Q: The target is bacterial large ribosomal subunit protein uL24: MVKTKLKKGDTVIVIAGKEKGKIGKIKQILRDENPNKIRVIVEGVNVGKKHVKHIEGIREGGIFEIERPIHISNVAYYDESKGEKVKIGIRIREEGNKVIKERYNKKTGETIDIIYEKEKK

The starting minibinder is: DKEEEELLKLVKDFFKGKKENPDLVSLKLYELLVSRMSKKSWNLADIFMYAVTNEDPDEAYEPMVKLVKYEFSQ

A model of the two together, with the target as the first chain:
């Protein structure tokens, strides 16, 4: 099964489609067994206003601003400090008694974040 | 209704279940909500995603269950 390297909370830039150029944080990832179906919700991207019906005793109604999913191929990880897209790499390194799996910037070699740490043996 | 039972199970699993990856949402759940395409079903999918991204999961579960049951009673 193909996994995305993107995570909830990542800052991304839209690289294709009607929202191209918008930057925002991933609010949610919609995962499927088929990697071609993976979608994301990005803060401030693909926003619509929806008149939500009031249903007494169940749901308050009103006008909600709702970000709708976009295809994950339409976004790329974005380094706000450098103002550029990032290709994410995955690597495993050792630090003392620990094995560390992390995401890193393939271009610069900098660590983005830690996926997991575990002790050796 | 089998579809209602399946949807309620998916909603429960999302809000109350143990997750292998808590940062991910099933696209199957979203598409099932969308596939109930009427004006009401459109609201259901949008409201679900609003709840997932903007509400406390512990507070969102019961309203979502009630809404699903309401939609299937129509």
């Amino acid at each position: 099964m193909v996994k995305t390297k993107l995570k909830k909370g990542d800052t991304v830039i839209v690289i294709a489609g009607k929202e191209k150029g918008k930057i925002g944080k991933i609010k949610q990832i919609l995962r499927d067994e088929n990697p071609n179906k993976i979608r994301v919700i990005v803060e401030g991207v693909n926003v619509g206003k929806k008149h939500v019906k009031h249903i007494e005793g169940i749901r308050e109604g009103g006008i909600f601003e709702i970000e709708r999913p976009i295809h994950i191929s339409n976004v790329a990880y974005y380094d706000e400090s450098k103002g550029e897209k990032v290709k994410i790499g995955i690597r495993i390194r050792e630090e003392g008694n620990k094995v560390i799996k992390e995401r890193y910037n393939k271009k610069t070699g900098e660590t983005i974040d830690i996926i997991y740490e575990k002790e050796k043996k | 209704d089998k579809e209602e039972e399946e949807l309620l199970k998916l909603v429960k699993d999302f809000f109350k279940g143990k997750k292998e990856n808590p940062d991910l949402v099933s696209l199957k759940l979203y598409e099932l909500l969308v596939s109930r395409m009427s004006k009401k079903s459109w609201n259901l999918a949008d409201i679900f995603m609003y709840a997932v991204t903007n509400e406390d999961p512990d507070e969102a579960y019961e309203p979502m269950v009630k809404l699903v049951k309401y939609e299937f009673s129509q």

A: All structures and effects here come from comparing computed models of the interface, not from measurements.

Q: Binder Leu27, in helix 2, rests against target Leu30, Asp32 and Lys37 and shares a backbone hydrogen bond with Arg31. Is the L27F variant predicted to hold the target as well as the start, our first reference?

A: Yes, just as well. Phenylalanine keeps those contacts and adds target Arg39, so the site seems to accept a larger hydrophobic group without rewarding it. The reference stays.

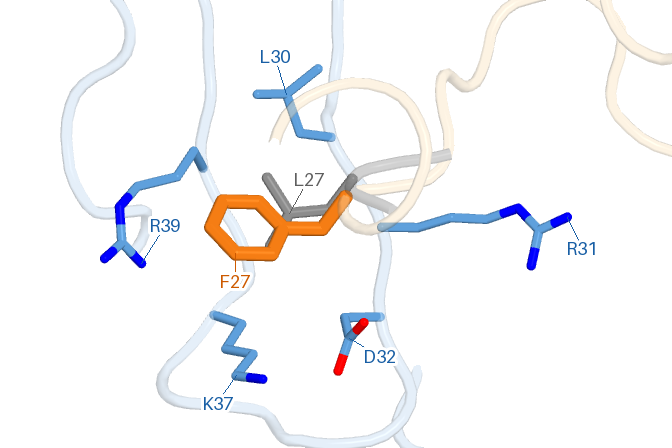
L27F beside target Leu30, Arg31, Asp32, Lys37 and Arg39, with the old side chain gray, the new one orange and target residues blue. Here and below, any dashes link polar atoms that lie close in one sampled model; some don't hold up in repeat predictions, and the text doesn't count them.

Q: True or false: L27D, at the same leucine, changes predicted binding very little.

A: False; it deteriorates, and the binder cannot be placed reliably. A short carboxylate probably covers target Leu30 poorly and may repel Asp32.

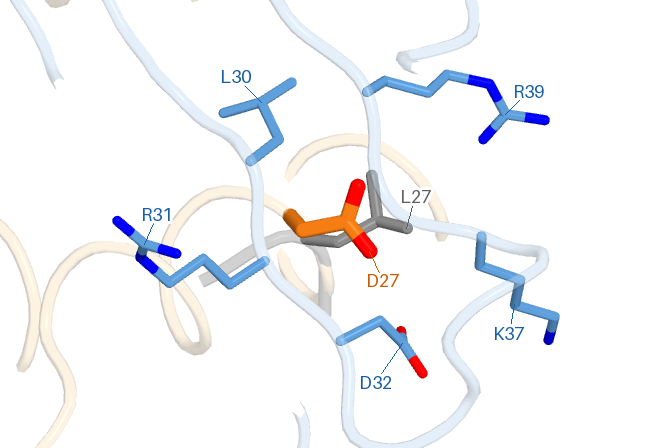
L27D with target Leu30, Arg31, Asp32 and Lys37.

Q: Ser26, in the binder's strand, only grazes target Arg31. Does S26W bring stronger predicted binding?

A: No, modelled binding weakens. No dependable arrangement emerges, but the bulky ring might disturb the neighbouring backbone pairing with the target.

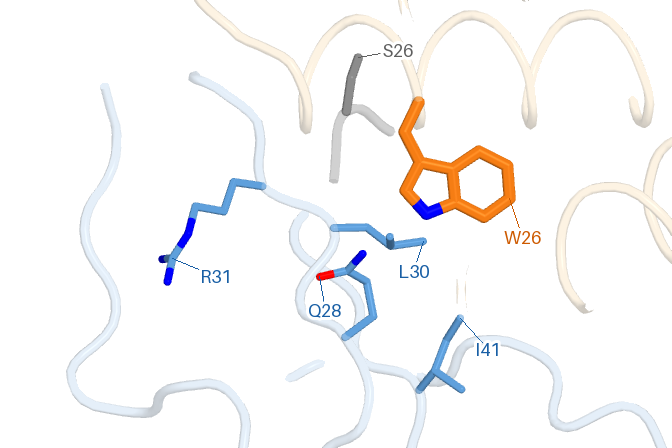
S26W with target Gln28, Leu30, Arg31 and Ile41.

Q: Binder Tyr30, in helix 2, lies against target Leu30 and Pro69. Determine whether computed binding rises after Y30Q.

A: No, it falls, and the binder's position becomes uncertain. Glutamine presumably cannot cover those nonpolar side chains as a ring does.

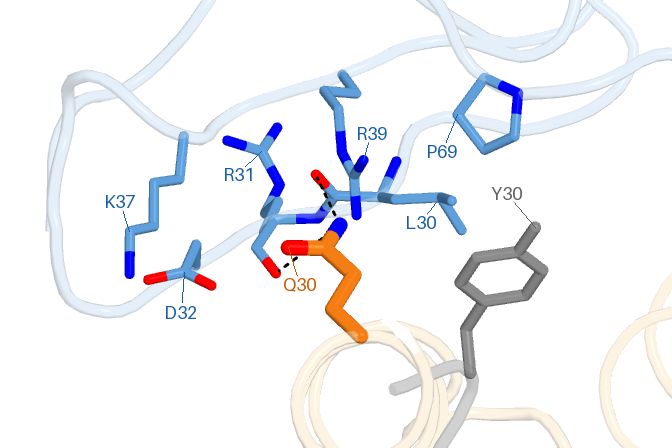
Y30Q amid target Leu30, Arg39 and Pro69.

Q: Binder Asn54, in helix 3, hardly reaches target Lys27. Tell me what N54Y does to predicted affinity.

A: It leaves it about unchanged. Tyrosine touches and hydrogen-bonds to target Glu67, perhaps only replacing that residue's bonds to water. The mutation is not kept.

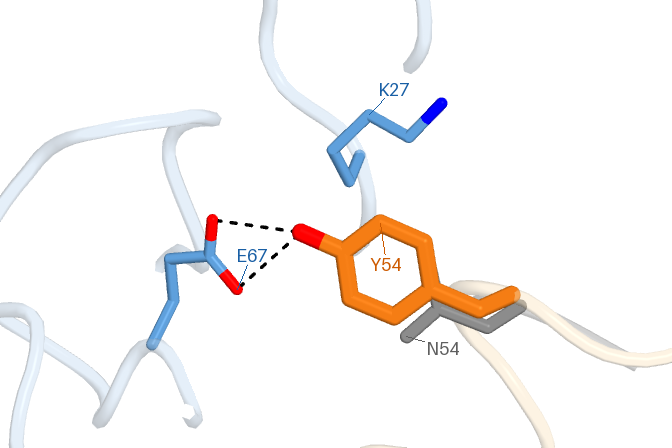
N54Y near target Lys27 and Glu67.

Q: Glu55, in a binder loop, forms a salt bridge with target Arg59. Is the E55I variant expected to hold on as well as before?

A: No, less well, and its placement is unclear. Isoleucine cannot pair with a positive charge, which is the likely cost.

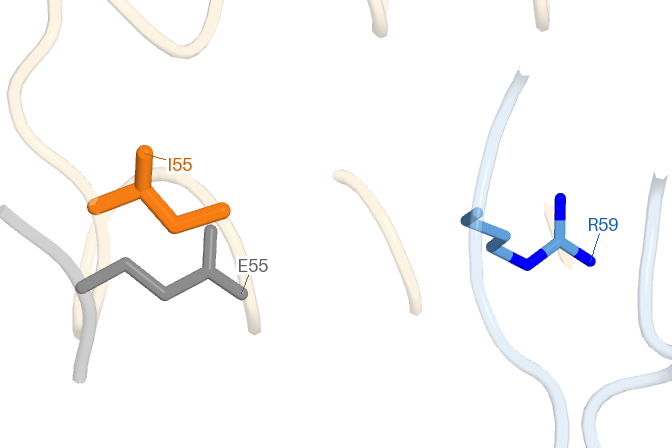
E55I beside target Arg59.

Q: Binder Thr53, in helix 3, contacts target Lys27. True or false: T53W hardly alters modelled binding.

A: False; it worsens. The modelled complex is too uncertain to show why, though tryptophan may be too large here.

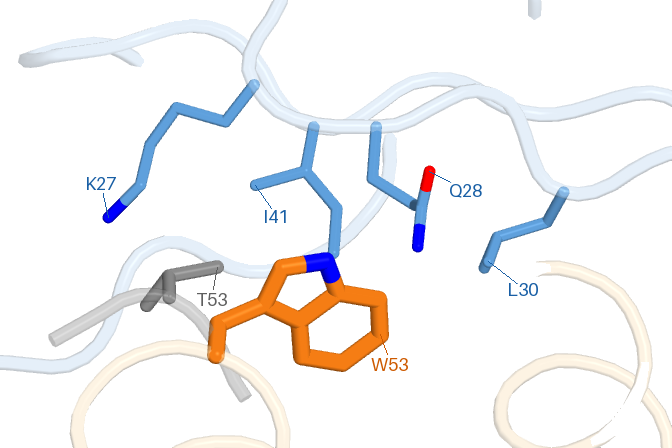
T53W with target Lys27, Gln28, Leu30 and Ile41.

Q: Binder Trp42, also in helix 3, has no consistent target contact. Does W42E strengthen predicted binding?

A: Yes, much stronger binding is predicted, and this variant becomes the reference. Glu42 forms a salt bridge with target Lys50. Binder Asn43 gains contact with target Val52 and a hydrogen bond to the Lys53 backbone, while binder Leu27 reaches target Arg39. Binder Asp46 gives up its bridge to target Arg68, and binder Met49 leaves target Leu30 and Ile41. An acid plausibly suits this basic surface better than an unengaged ring, and may let the helix settle differently.

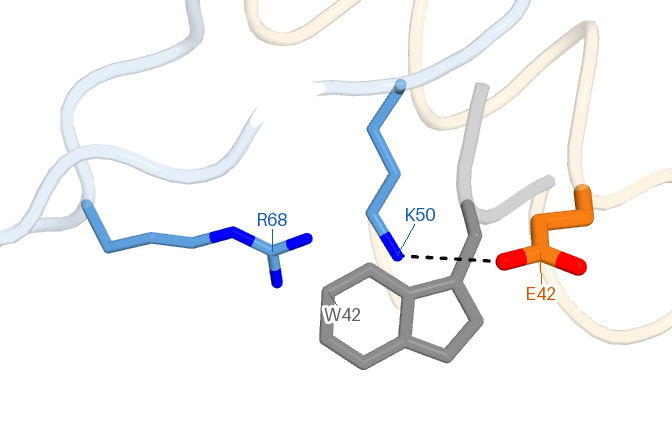
W42E near target Lys50 and Arg68.

Q: Binder Pro63, in helix 4, also lacks a steady partner. Determine whether predicted binding rises when P63L is added.

A: No, it falls sharply. Leucine touches target Arg59, but binder Asp23 and Val25 lose contacts, including a backbone bond to target Ile29, and binder Glu31 approaches the like-charged target Asp32. Replacing proline may shift the helices at a cost that new salt bridges from binder Asp46 cannot offset.

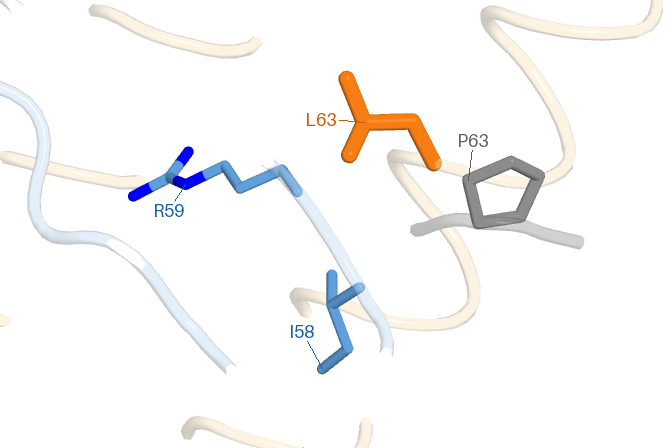
P63L beside target Ile58 and Arg59.

Q: Binder Asp46, in helix 3, sits against target Lys50 and Ile66. What does D46E do to computed affinity?

A: It leaves it much the same, so Asp46 stays. Glutamate keeps the charge and both contacts. The bridge from binder Glu42 to target Lys50 disappears, suggesting that it alone does not explain the gain from W42E.

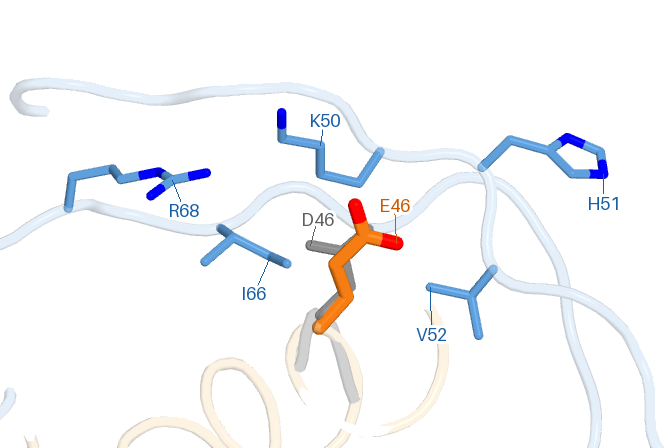
D46E with target Lys50, Ile66 and Arg68.

Q: Y30S removes the binder ring lying on target Leu30 and Pro69. Does the variant hold on as well in the model?

A: No, far less well. Serine still touches target Leu30 and hydrogen-bonds to the Arg31 backbone, but Pro69 is let go and the binder shifts, rearranging contacts around its strand. The ring probably helps seat the binder.

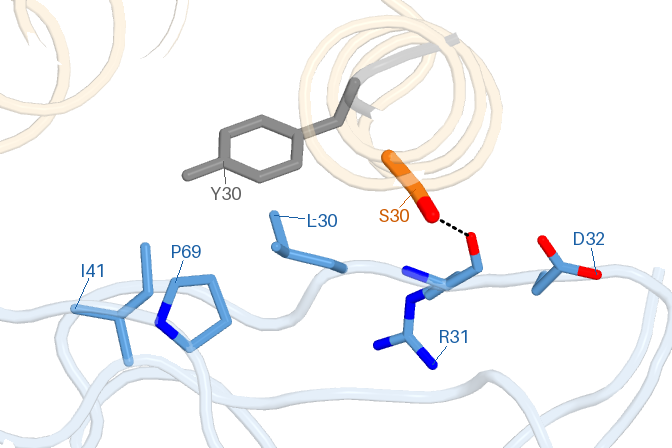
Y30S with target Leu30, Arg31 and Pro69.

Q: True or false: Y30R, a long, charged replacement for that tyrosine, changes predicted binding very little.

A: False; it deteriorates greatly, with no trustworthy placement. Together with glutamine and serine, this suggests that polar side chains, long or short, cannot replace the ring's broad nonpolar face.

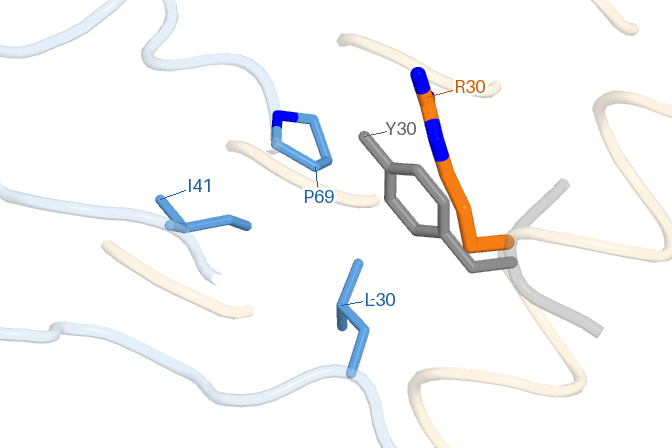
Y30R near target Leu30, Ile41 and Pro69.

Q: Binder Met49, in helix 3, now leans on target Arg68. Does M49W give stronger computed binding than the reference?

A: No, it weakens severely. Tryptophan adds target Ile66, but binder Asp23 loses target Lys8 and binder Glu42 loses its salt bridge. A rigid ring may fit less easily than flexible methionine, though these contacts hardly explain so large a drop.

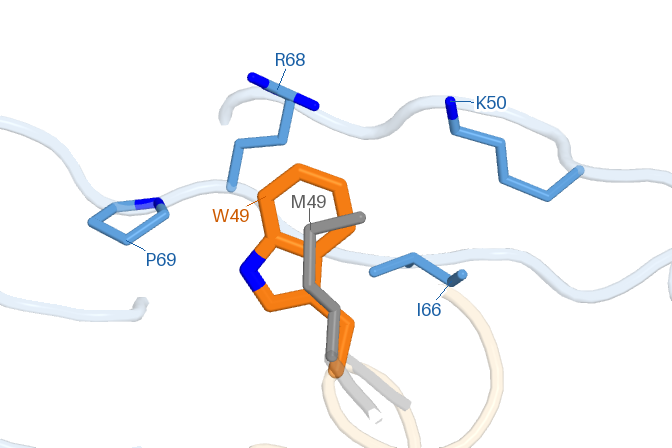
M49W with target Lys50, Ile66, Arg68 and Pro69.

Q: Binder Gly17, in helix 1, makes no lasting target contact. Determine whether modelled binding rises after G17E.

A: Yes, it rises, making G17E/W42E the reference. Glu17 forms a salt bridge with target Arg31. Binder Lys18 and the Pro22 backbone gain hydrogen bonds to target Gln28, although Lys18 nears the like-charged target Lys8 and binder Val25 leaves target Leu30. Charge pairing probably helps, and replacing glycine may also steady the helix.

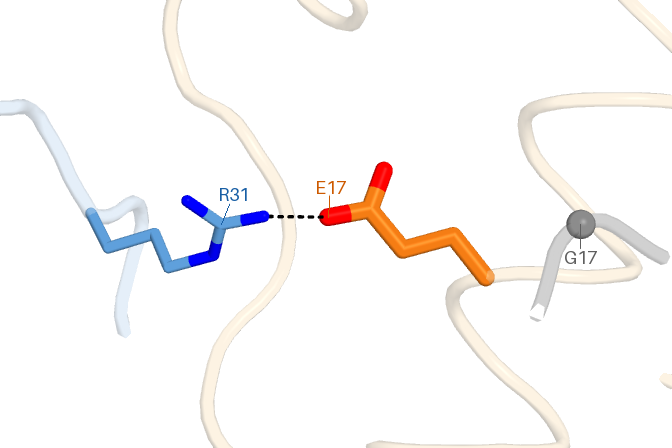
G17E beside target Arg31.

Q: Binder Thr53 now touches target Lys27 and Ile41. Tell me what T53Y does to predicted affinity.

A: It lowers it. Tyrosine keeps only target Ile41, and binder Met49 loses a contact it has with target Ile66 in this reference. As with tryptophan, the site seems too tight for a large ring.

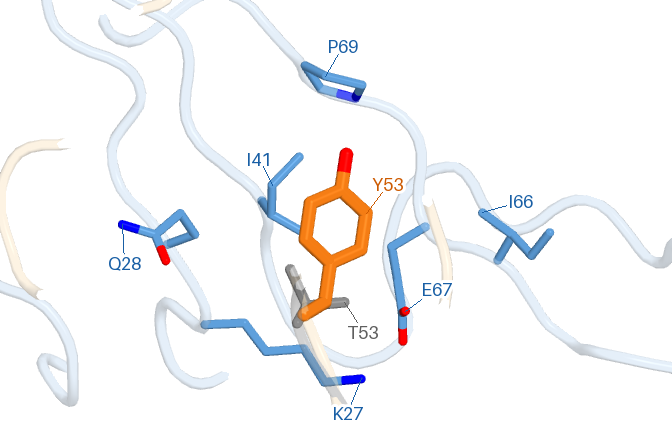
T53Y amid target Lys27, Ile41 and Ile66.

Q: Binder Tyr50, in helix 3, lies against target Phe64. Is the Y50F variant predicted to hold on as well as before?

A: Yes, just as well, and the reference stands. Phenylalanine retains that contact, so the hydroxyl looks dispensable. Binder Asp23 loses its contact with target Lys8 and its backbone bond to Ile29 without evident cost.

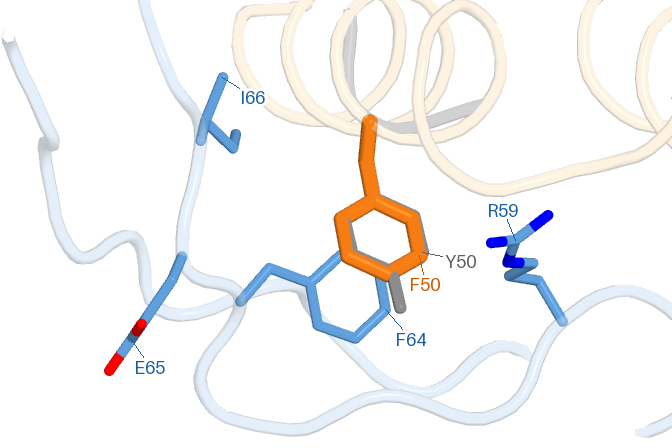
Y50F with target Arg59, Phe64, Glu65 and Ile66.

Q: Which variant ranks highest overall?

A: G17E/W42E, predicted to bind far better than the start, with a confidently modelled interface: DKEEEELLKLVKDFFKEKKENPDLVSLKLYELLVSRMSKKSENLADIFMYAVTNEDPDEAYEPMVKLVKYEFSQ

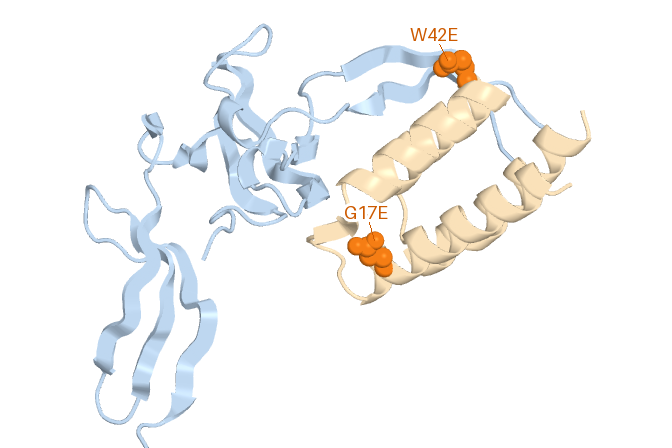
The whole complex, with the target pale blue, the binder pale orange and the G17E/W42E side chains as orange spheres.

Q: What does this target want from a binder?

A: The predictions favor acids facing its basic surface: binder Glu17 by target Arg31, binder Glu55 by target Arg59, and glutamate at binder position 42, although its bridge to target Lys50 does not persist in the best design.

They also favor nonpolar cover beside the backbone pairing with target Ile29 and Arg31. That means leucine or phenylalanine at binder position 27 on target Leu30, and binder Tyr30 over target Leu30 and Pro69. Along helix 3, tyrosine or phenylalanine at position 50 suits target Phe64, and either acid serves at 46.

They disfavor aspartate at binder position 27, polar replacements for the ring at 30, isoleucine at 55 and leucine in place of Pro63. Large aromatics fare poorly at 26, 49 and 53, where serine, methionine and threonine are preferred.